The most distinctive feature of this site is a tryptophan: a broad aromatic face on a strand, with a tyrosine and an aspartate as its neighbours. The target is a DUF1801 domain-containing protein from Flavobacteriaceae, and the binder is a 74-residue minibinder. All structures and outcomes here are computed, not measured: each verdict on binding is a prediction drawn from a modelled interface.

Target sequence: MTIKTIQLQLAEQISNHNKIWGNLLANLDFGNEAPSYWDVKLKPTHIFVDRINKTFTFKNAAFTFDVNSGVSYGDDHSLFTKQLSGRGTFLFINKTIQLQTLILNKALAIQNK

Starting binder sequence: SNFFGENFDSIEAEIAYLERLLDIYDQLLSFYVQLGIENEEETPFQRAIRLYYMDIAKKIMRRIRRAIFILRRQ

In silico complex, binder last:
């Protein structure tokens, strides 16, 4: 399995890991606890793979999320985009890559909106 | 009584239903991710269709999360 294939499969699993990205917002002190939308874009080339240890790091994951004041009218809300990095581990299973652990770096500056 | 036109005994029961539904859509997203990973011969067209359905699921989950948020403020 090539490094490019590992990067592609990791990028899809990292960016679609709804729980970790949603939990990131739940732990922030916005006074508003319910982001209704987020999206993550991560380029495979920004993922650095160690095949021997089955580890990875990544940089410049573009995390886009809304901050909603609870007003239902008009869907007006503020969108923020932050660049995040992280690390984790993966497994080889049935000729695929399966994300095992994922840790986001603490250098997230959105808690002081 | 509001989302999908269902009637519920309480706000807490409605939230619990919506949270179960949210989990179902999260599992659906995971299924679509695995379909792409396991299909070594996925064409650009097949990938575009898969990503389109994944986007629809994400939009539905957004609406569910918004409904839960509104209910919890009551």
């Amino acid at each position: 399995m090539t490094i490019k294939t590992i990067q592609l499969q990791l990028a899809e699993q990292i960016s679609n890991h709804n729980k970790i990205w949603g939990n990131l917002l739940a732990n922030l002190d916005f006074g508003n606890e319910a982001p209704s939308y987020w999206d993550v874009k991560l380029k495979p080339t920004h993922i650095f793979v160690d095949r021997i240890n089955k580890t990875f790091t990544f940089k410049n994951a573009a995390f886009t999320f809304d901050v909603n004041s609870g007003v239902s009218y008009g869907d007006d809300h503020s969108l923020f985009t932050k660049q995040l990095s992280g690390r984790g581990t993966f497994l080889f299973i049935n000729k695929t890559i399966q994300l095992q652990t994922l840790i986001l770096n603490k250098a997230l500056a959105i808690q002081n909106k | 009584s509001n989302f999908f036109g269902e009637n519920f005994d309480s706000i807490e029961a409605e939230i619990a239903y919506l949270e179960r539904l949210l989990d179902i859509y999260d599992q659906l997203l995971s299924f679509y991710v695995q379909l792409g990973i396991e299909n070594e011969e996925e064409t650009p067209f097949q990938r575009a269709i898969r990503l389109y359905y994944m986007d629809i699921a994400k939009k539905i989950m957004r609406r569910i999360r918004r409904a839960i948020f509104i209910l919890r403020r009551q």

The tryptophan is the target's Trp38. In the starting model, the binder's second helix reached it through Arg65, while Arg62 lay against the target's Ser36 and Tyr37. Further along that helix, Arg47 and Arg50 formed salt bridges with the target's Glu12, and Phe69 sat against Asn32, Ala34 and Gly70. The first helix supplied Asp26, hydrogen-bonded to the target's Asn18, Val33 against Asn16, Gln34, hydrogen-bonded to Gln98, and Ile37, resting on Gln9, Gln13 and Thr96. This was the first working design.

Mutant 1: I37E

The I37E swap, on the binder's first helix, came out far behind the working design in the prediction. Ile37 had rested on the target's Gln9, Gln13 and Thr96. With glutamate there, the model gave no placement that could be trusted, so no new contacts can be read. A likely reason is that a charged side chain could not replace the nonpolar packing of isoleucine. Ile37 stayed.

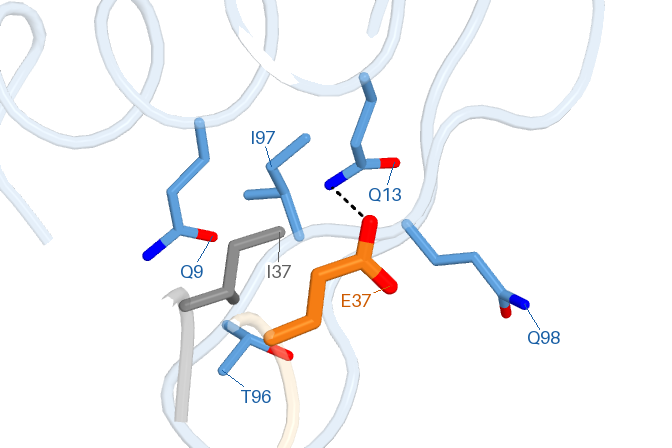
Close-up of I37E near the target's Gln9, Gln13 and Thr96, with the old side chain in gray, the new one in orange and the target's residues in blue. Dashes in these pictures mark polar contacts in a single prediction; the text follows the consensus of the predictions, so the two can differ.

Mutant 2: R66K

R66K, on the second helix, ranked worse than the working design. Arg66 had lain against the target's Ser36, and Lys66 did the same. Both side chains are long and positively charged, and the listed contacts do not explain the drop. Arg66 was kept.

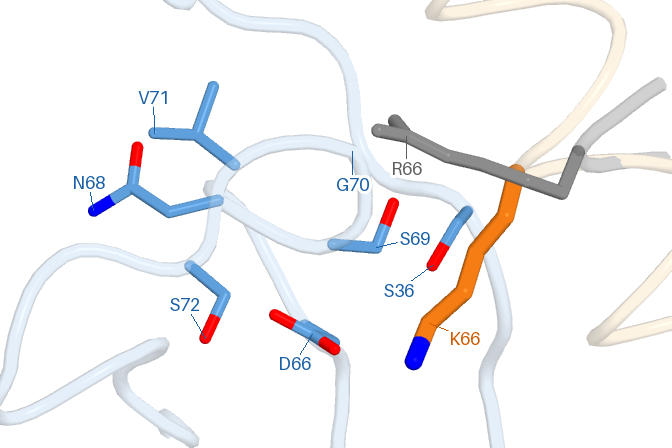
Close-up of R66K beside the target's Ser36, with Asp66, Asn68 and Ser69 also drawn.

Mutant 3: R73T

Near the end of the second helix, R73T ranked far worse. Arg73 had made only slight contact with the target's Ser69, and the threonine version yielded no reliable pose. Threonine is shorter and uncharged, which may have cost the binder some reach, though so faint a starting contact does not account for so large a fall. The working design kept Arg73.

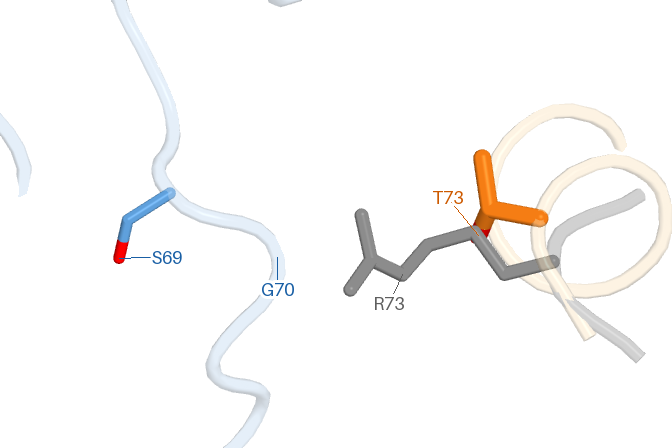
Close-up of R73T near the target's Ser69 and Gly70, with the mutant laid onto the earlier design's pose.

Mutant 4: R66E + F69I

This pair of swaps on the second helix, R66E + F69I, came out far ahead in the prediction. Residue 66 moved from the target's Ser36 to Tyr73. Residue 69 kept its contacts with Ala34 and Gly70 but lost the one with Asn32. Elsewhere, the binder's Ile70 reached Ser72, and Arg73 packed on Gly70 and hydrogen-bonded to the backbone of Ser69. Isoleucine is smaller than phenylalanine yet still nonpolar, which may have suited the contact with Ala34. The two swaps were made together, so neither can be credited alone. Both were carried forward.

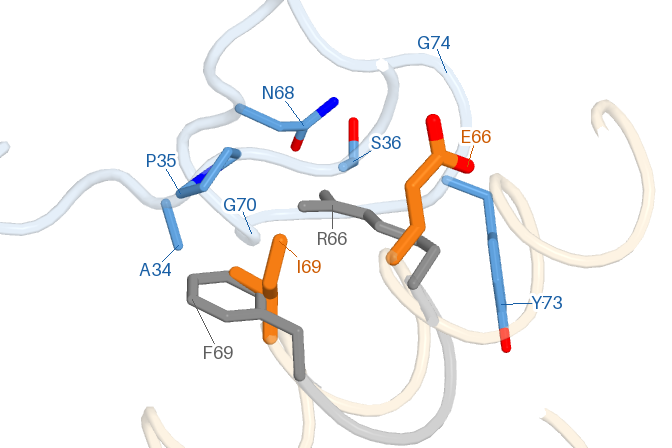
Close-up of R66E and F69I around the target's Ala34, Gly70 and Tyr73.

Mutant 5: I37W + R47M

I37W + R47M ranked far worse than the new working design. Ile37 had packed on the target's Gln9, Gln13 and Thr96, and Arg47 had formed a salt bridge with Glu12. Neither replacement was given a dependable position. Methionine carries no charge and so cannot pair with Glu12, which probably contributed, but the share owed to the larger tryptophan cannot be separated. Ile37 and Arg47 remained.

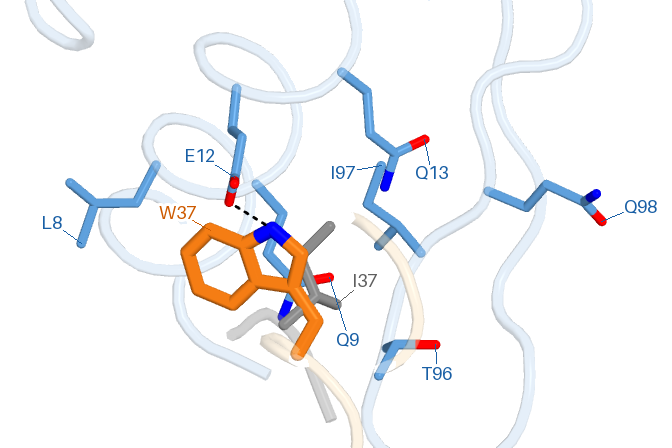
Close-up of I37W near the target's Gln9, Gln13 and Thr96.

Mutant 6: R47K + K58V + M61N

The triple mutant R47K + K58V + M61N, all on the second helix, came out far behind. Before the swaps, Arg47 paired with the target's Glu12, Lys58 hydrogen-bonded to Asn16 and formed a salt bridge with Asp39, and Met61 grazed Asn18. Afterwards the model was too uncertain to assign contacts. Valine can neither carry a charge nor form a side-chain hydrogen bond, so the loss of Lys58's polar contacts is a plausible factor, though not an isolated one. None of the three was kept.

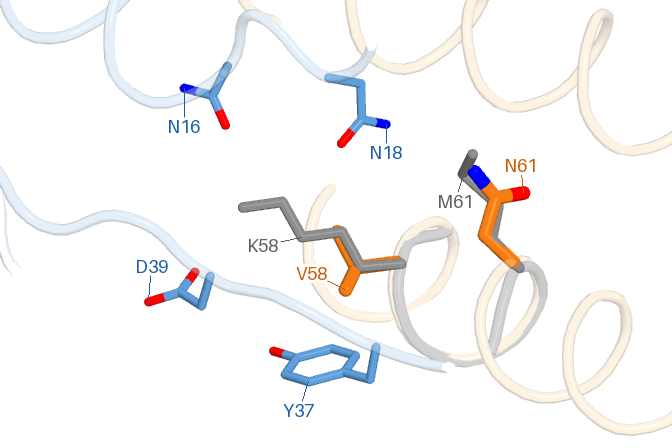
Close-up of K58V and M61N near the target's Asn16, Asn18 and Asp39, with the mutant laid onto the earlier design's pose.

Mutant 7: R50G + K58Q

R50G + K58Q also ranked far worse. Arg50 had formed a salt bridge with the target's Glu12, and Lys58 had contacted Asn16 and Asp39. The mutant produced no trustworthy arrangement of either residue. Both swaps removed a positive charge that had faced an acidic target residue, which may explain the fall, but the pair cannot be split. Arg50 and Lys58 were retained.

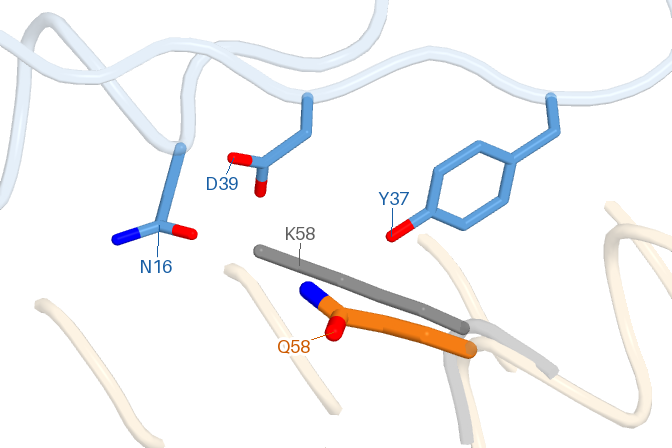
Close-up of K58Q near the target's Asn16, Tyr37 and Asp39, with the mutant laid onto the earlier design's pose.

Mutant 8: I37Q + E66I + R73T

With I37Q + E66I + R73T, the design came out far behind in the prediction. Ile37 had packed on the target's Gln9, Gln13 and Thr96, Glu66 on Tyr73, and Arg73 on Gly70, with hydrogen bonds to the backbone of Asn32 and Ser69. No convincing pose emerged. Threonine is too short to stand in for arginine's long reach, a probable part of the loss, but three swaps at once leave the blame shared. The working design did not change.

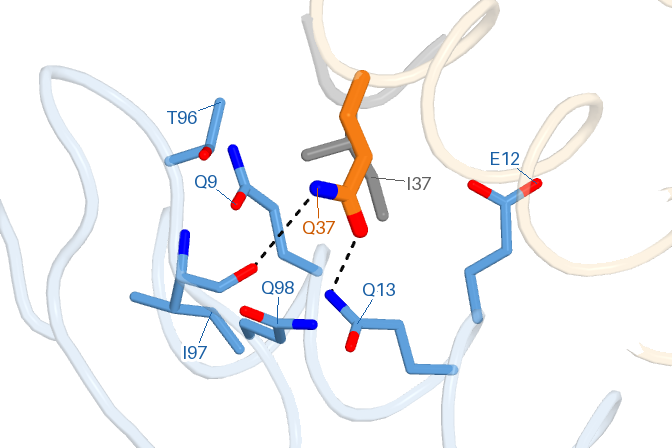
Close-up of I37Q near the target's Gln9, Gln13 and Thr96.

Mutant 9: F45E + A57I + K59D

F45E + A57I + K59D, three swaps on the second helix, ranked better than the working design. None of these positions had a steady contact with the target before the change, and none gained one. The contacts therefore do not explain the gain, and nothing shows which swap mattered. All three were carried forward.

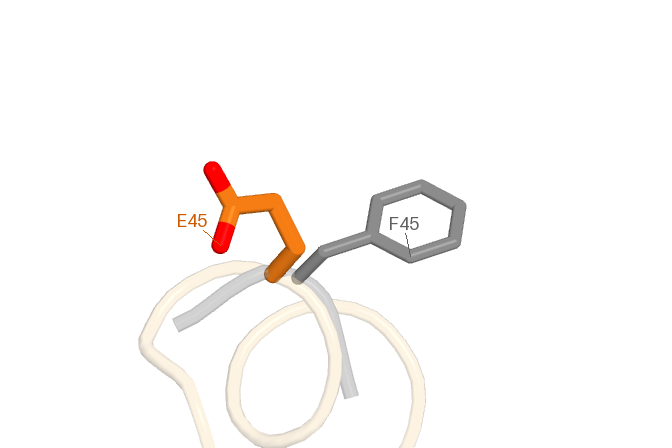
Close-up of F45E, with no target residue close enough to be drawn.

Mutant 10: E66G

E66G, a single swap, ranked far worse. Glu66 now made only light contact with the target's Ser36, Asn68, Tyr73 and Gly74, and glycine made no steady contact at all. Other contacts went too: Val33 with Gln13, Lys58 with Asp39, and Ala67 with Tyr73. Glycine has no side chain and tends to loosen helices, which could explain why the damage spread beyond position 66. Glu66 stayed.

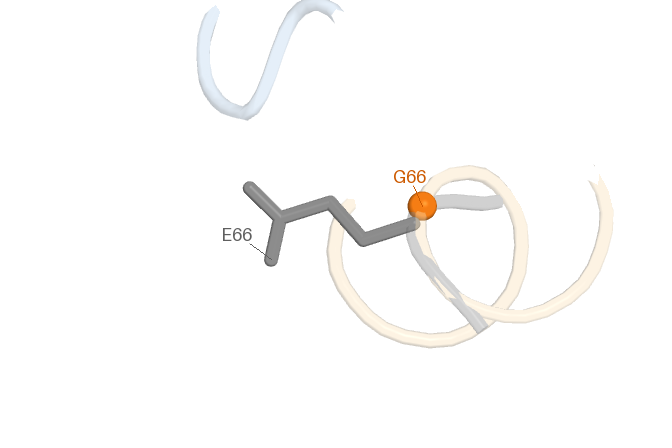
Close-up of E66G, with the old binder laid onto the new pose and no target residue close enough to be drawn.

Mutant 11: E38Q + R62Q

E38Q, on the first helix, combined with R62Q, on the second, came out far behind. Residue 38 touched the target's Thr96 only lightly, before and after. Gln62 kept the contact with Ser36 but lost Tyr37. Around it, Arg65 left Ser36 and Trp38 for Gly22, Lys58 lost its salt bridge with Asp39, and Met61 gained Asn18. Glutamine is shorter than arginine and uncharged, which may be why Tyr37 was lost. Glu38 and Arg62 were both kept.

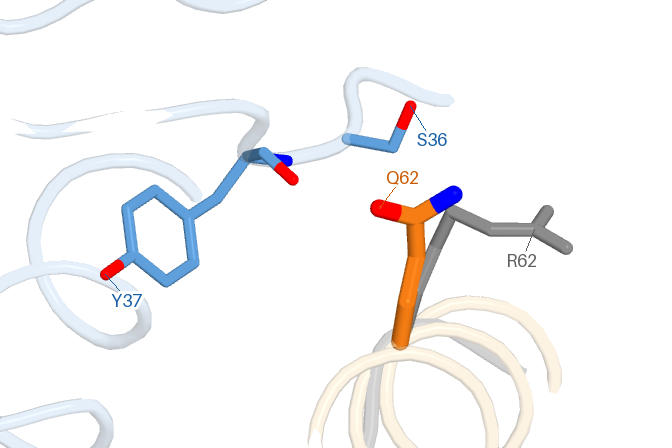
Close-up of R62Q by the target's Ser36 and Tyr37, with the old binder laid onto the new pose.

Mutant 12: E40I + K58S + M61V

E40I + K58S + M61V ranked far worse. Glu40, in the loop between the helices, had packed on the target's Lys95. Lys58 had bonded with Asn16 and Asp39, and Met61 had skimmed Asn18 and Ser36. The model could not place the altered side chains with confidence. Serine is short and uncharged and cannot form lysine's salt bridge, a likely contributor among three simultaneous swaps. All three original residues remained.

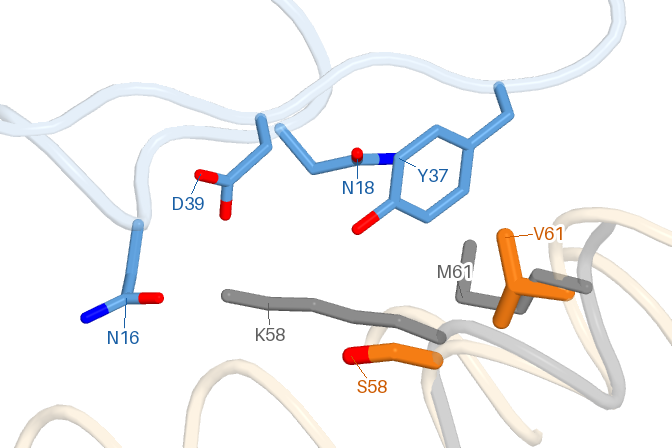
Close-up of K58S and M61V near the target's Asn16, Asn18 and Asp39, with the mutant laid onto the earlier design's pose.

Mutant 13: Q34M + I37F + R50F

The combination Q34M + I37F + R50F came out far behind the working design. It replaced Gln34, hydrogen-bonded to the target's Gln98; Ile37, packed on Gln9, Gln13 and Thr96; and Arg50, paired with Glu12. No reliable pose followed. Methionine and phenylalanine cannot supply the polar contacts lost at positions 34 and 50, which may have weighed on the result, but no single swap can be held responsible. None was adopted.

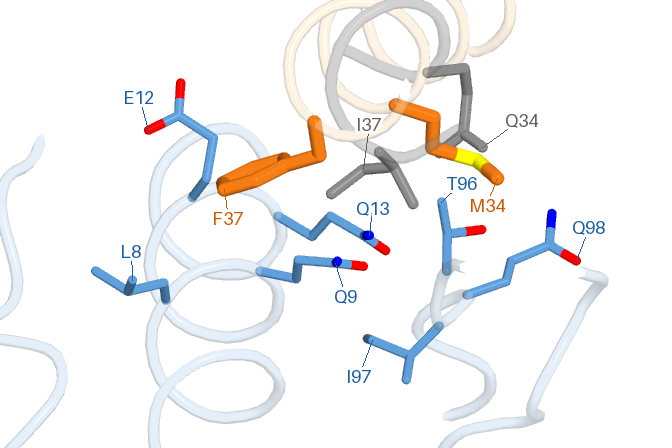
Close-up of Q34M and I37F near the target's Gln9, Gln13, Thr96 and Gln98.

Mutant 14: K58H

K58H tested position 58 alone, and it ranked far worse. Lys58 had hydrogen-bonded to the target's Asn16 and formed a salt bridge with Asp39; with histidine, the predicted pose could not be relied on. Histidine is shorter and usually mostly uncharged near neutral pH, so it was probably a poor substitute for lysine's reach and charge. Lys58 was retained.

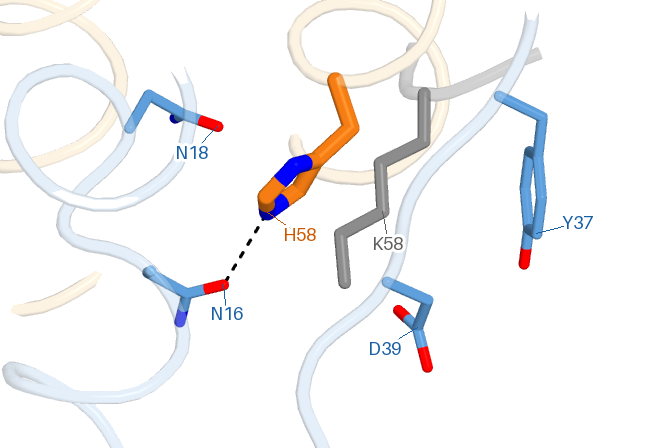
Close-up of K58H near the target's Asn16, Asn18 and Asp39.

Mutant 15: R65Q

R65Q, a single swap on the second helix, came out ahead in the prediction. Arg65 had packed on the target's Ser36 and Trp38 and hydrogen-bonded to the backbone of Ser36. As the whole pose shifted, Gln65 kept Trp38, packed on Lys19 and Gly22, and hydrogen-bonded to Asn23 and the backbone of Lys19. Glutamine brings no positive charge close to Lys19, which may be why it suited this spot better than arginine.

The shift had costs as well. Gln34 lost Gln98, Arg50 lost Glu12, and Lys58 lost Asp39, though Lys58 now packed on Asn16 and its backbone hydrogen-bonded to Asn18. The binder's Leu22 also gained Lys19. Gln65 joined the working design.

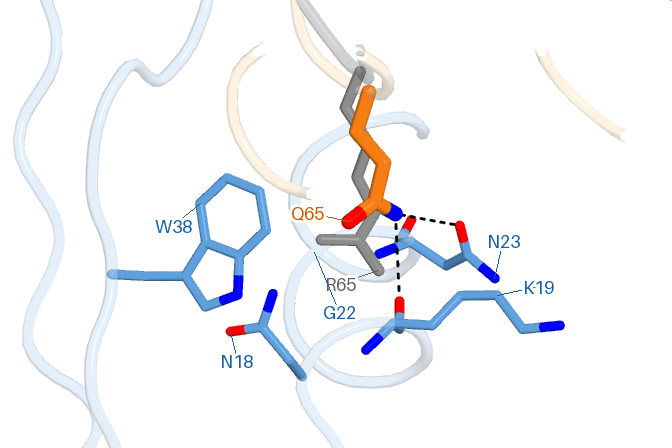
Close-up of R65Q among the target's Lys19, Gly22, Asn23 and Trp38, with the old binder laid onto the new pose.

Mutant 16: R62K + I69V

R62K + I69V ranked far worse. Arg62 had packed on the target's Tyr37 and Trp38 and hydrogen-bonded to the backbone of Trp38, while Ile69 had nestled against Ala26, Ala34 and Pro35. Neither new side chain was placed convincingly. Both swaps kept the general character of the residue, charged in one case and nonpolar in the other. Valine is smaller than isoleucine and may have filled the space less well, but the two effects cannot be separated. Arg62 and Ile69 stayed.

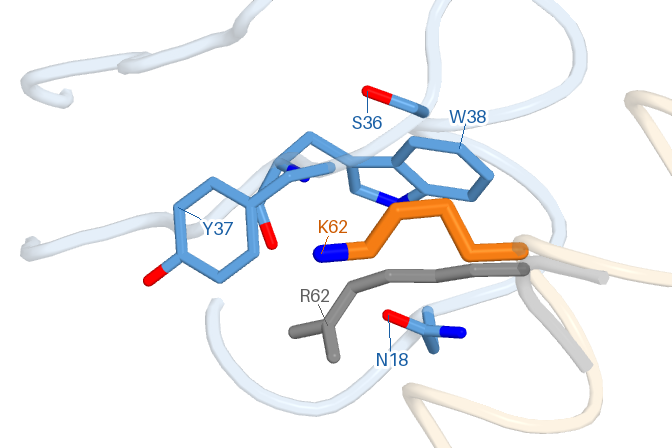
Close-up of R62K near the target's Ser36, Tyr37 and Trp38, with the mutant laid onto the earlier design's pose.

Mutant 17: L22W + Q65S

L22W + Q65S came out far behind. Trp22 kept the target's Lys19 and added Asn18, but Ser65 held none of Gln65's contacts with Lys19, Gly22, Asn23 and Trp38. Serine is much shorter than glutamine, a plausible reason for that loss. The pose shifted again. Asp26 exchanged Lys19 for Asn18, and Met54 lost Asn16, while Gln34 regained Gln98 and Arg50 regained Glu12. Those recovered contacts did not rescue the ranking. Leu22 and Gln65 were kept.

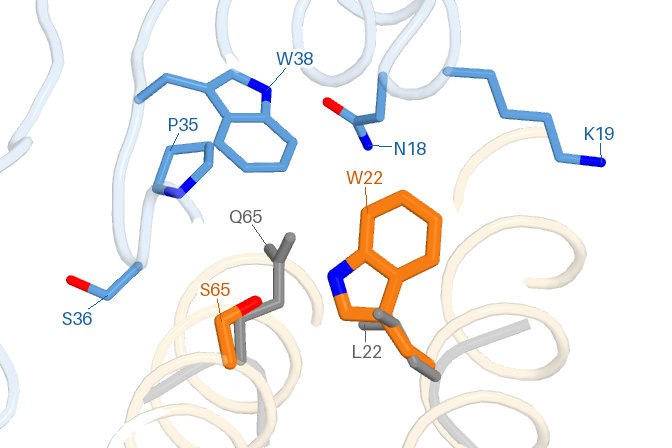
Close-up of L22W and Q65S near the target's Asn18, Lys19 and Trp38, with the old binder laid onto the new pose.

Mutant 18: R62F + E66L + I69M

R62F + E66L + I69M ranked far worse than the working design. Phe62 stayed on Trp38 and touched Pro35 and Ser36, but lost Tyr37 and the hydrogen bond to the backbone of Trp38. Leu66 only brushed Pro35, and Met69 kept Ala26 but not Ala34 or Pro35. Asp26 also lost its salt bridge with Lys19. A phenylalanine side chain cannot form arginine's hydrogen bond, which may be part of the cause, with the other two swaps confounding it. None was carried forward.

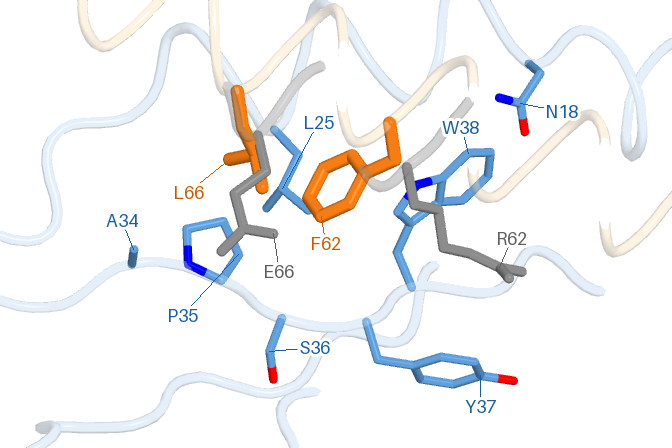
Close-up of R62F and E66L near the target's Pro35, Ser36, Tyr37 and Trp38.

The final design

The overall best was the working design that emerged from mutant 15, carrying F45E + A57I + K59D + R65Q + R66E + F69I. It ranked far better than the start in the prediction, with a confidently modelled interface.

Final binder sequence: SNFFGENFDSIEAEIAYLERLLDIYDQLLSFYVQLGIENEEETPEQRAIRLYYMDIIKDIMRRIQEAIIILRRQ

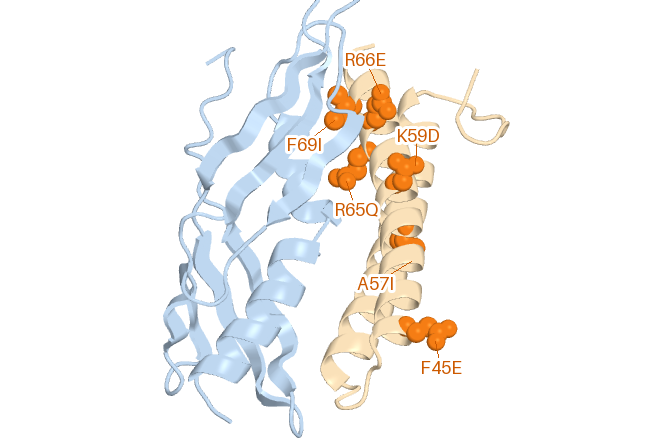
The whole final complex, with the target in pale blue, the binder in pale orange and the side chains that differ from the start as orange spheres.

What this target wants from a binder

The predictions favor a second helix that meets Trp38 with mixed chemistry. Arg62 packs on Tyr37 and Trp38 and bonds to the strand's backbone; glutamine, lysine and phenylalanine all ranked far worse there, though always in company. At position 65, a medium-length, uncharged polar side chain is favored: glutamine alone beat arginine, while serine failed alongside another swap. Position 69 appears to want isoleucine against Ala26, Ala34 and Pro35, with the evidence again coming only from combined swaps.

Lys58 is the clearest polar requirement, since histidine alone fell far behind. Its salt bridge with Asp39 seems less essential, because the final design lost it and still ranked better. Arg47 pairs with Glu12 and is best kept, though it was never tested alone. Arg73 also deserves its place, as threonine alone ranked far worse; in the final model it bonds to the backbone of Gly31 and Glu33.

On the first helix, Ile37 suits the patch formed by Gln9, Gln13 and Thr96. Glutamate alone was strongly disfavored, while tryptophan, glutamine and phenylalanine failed only in combinations. Nearby, Leu22 and Asp26 engage Lys19, the latter through a salt bridge.

At position 66, glycine is best avoided, and glutamate is the residue to keep, though its own share of the early gain is unknown. The gain from changing positions 45, 57 and 59 is a reminder that residues away from the interface can matter in the prediction, even when the contacts do not say why.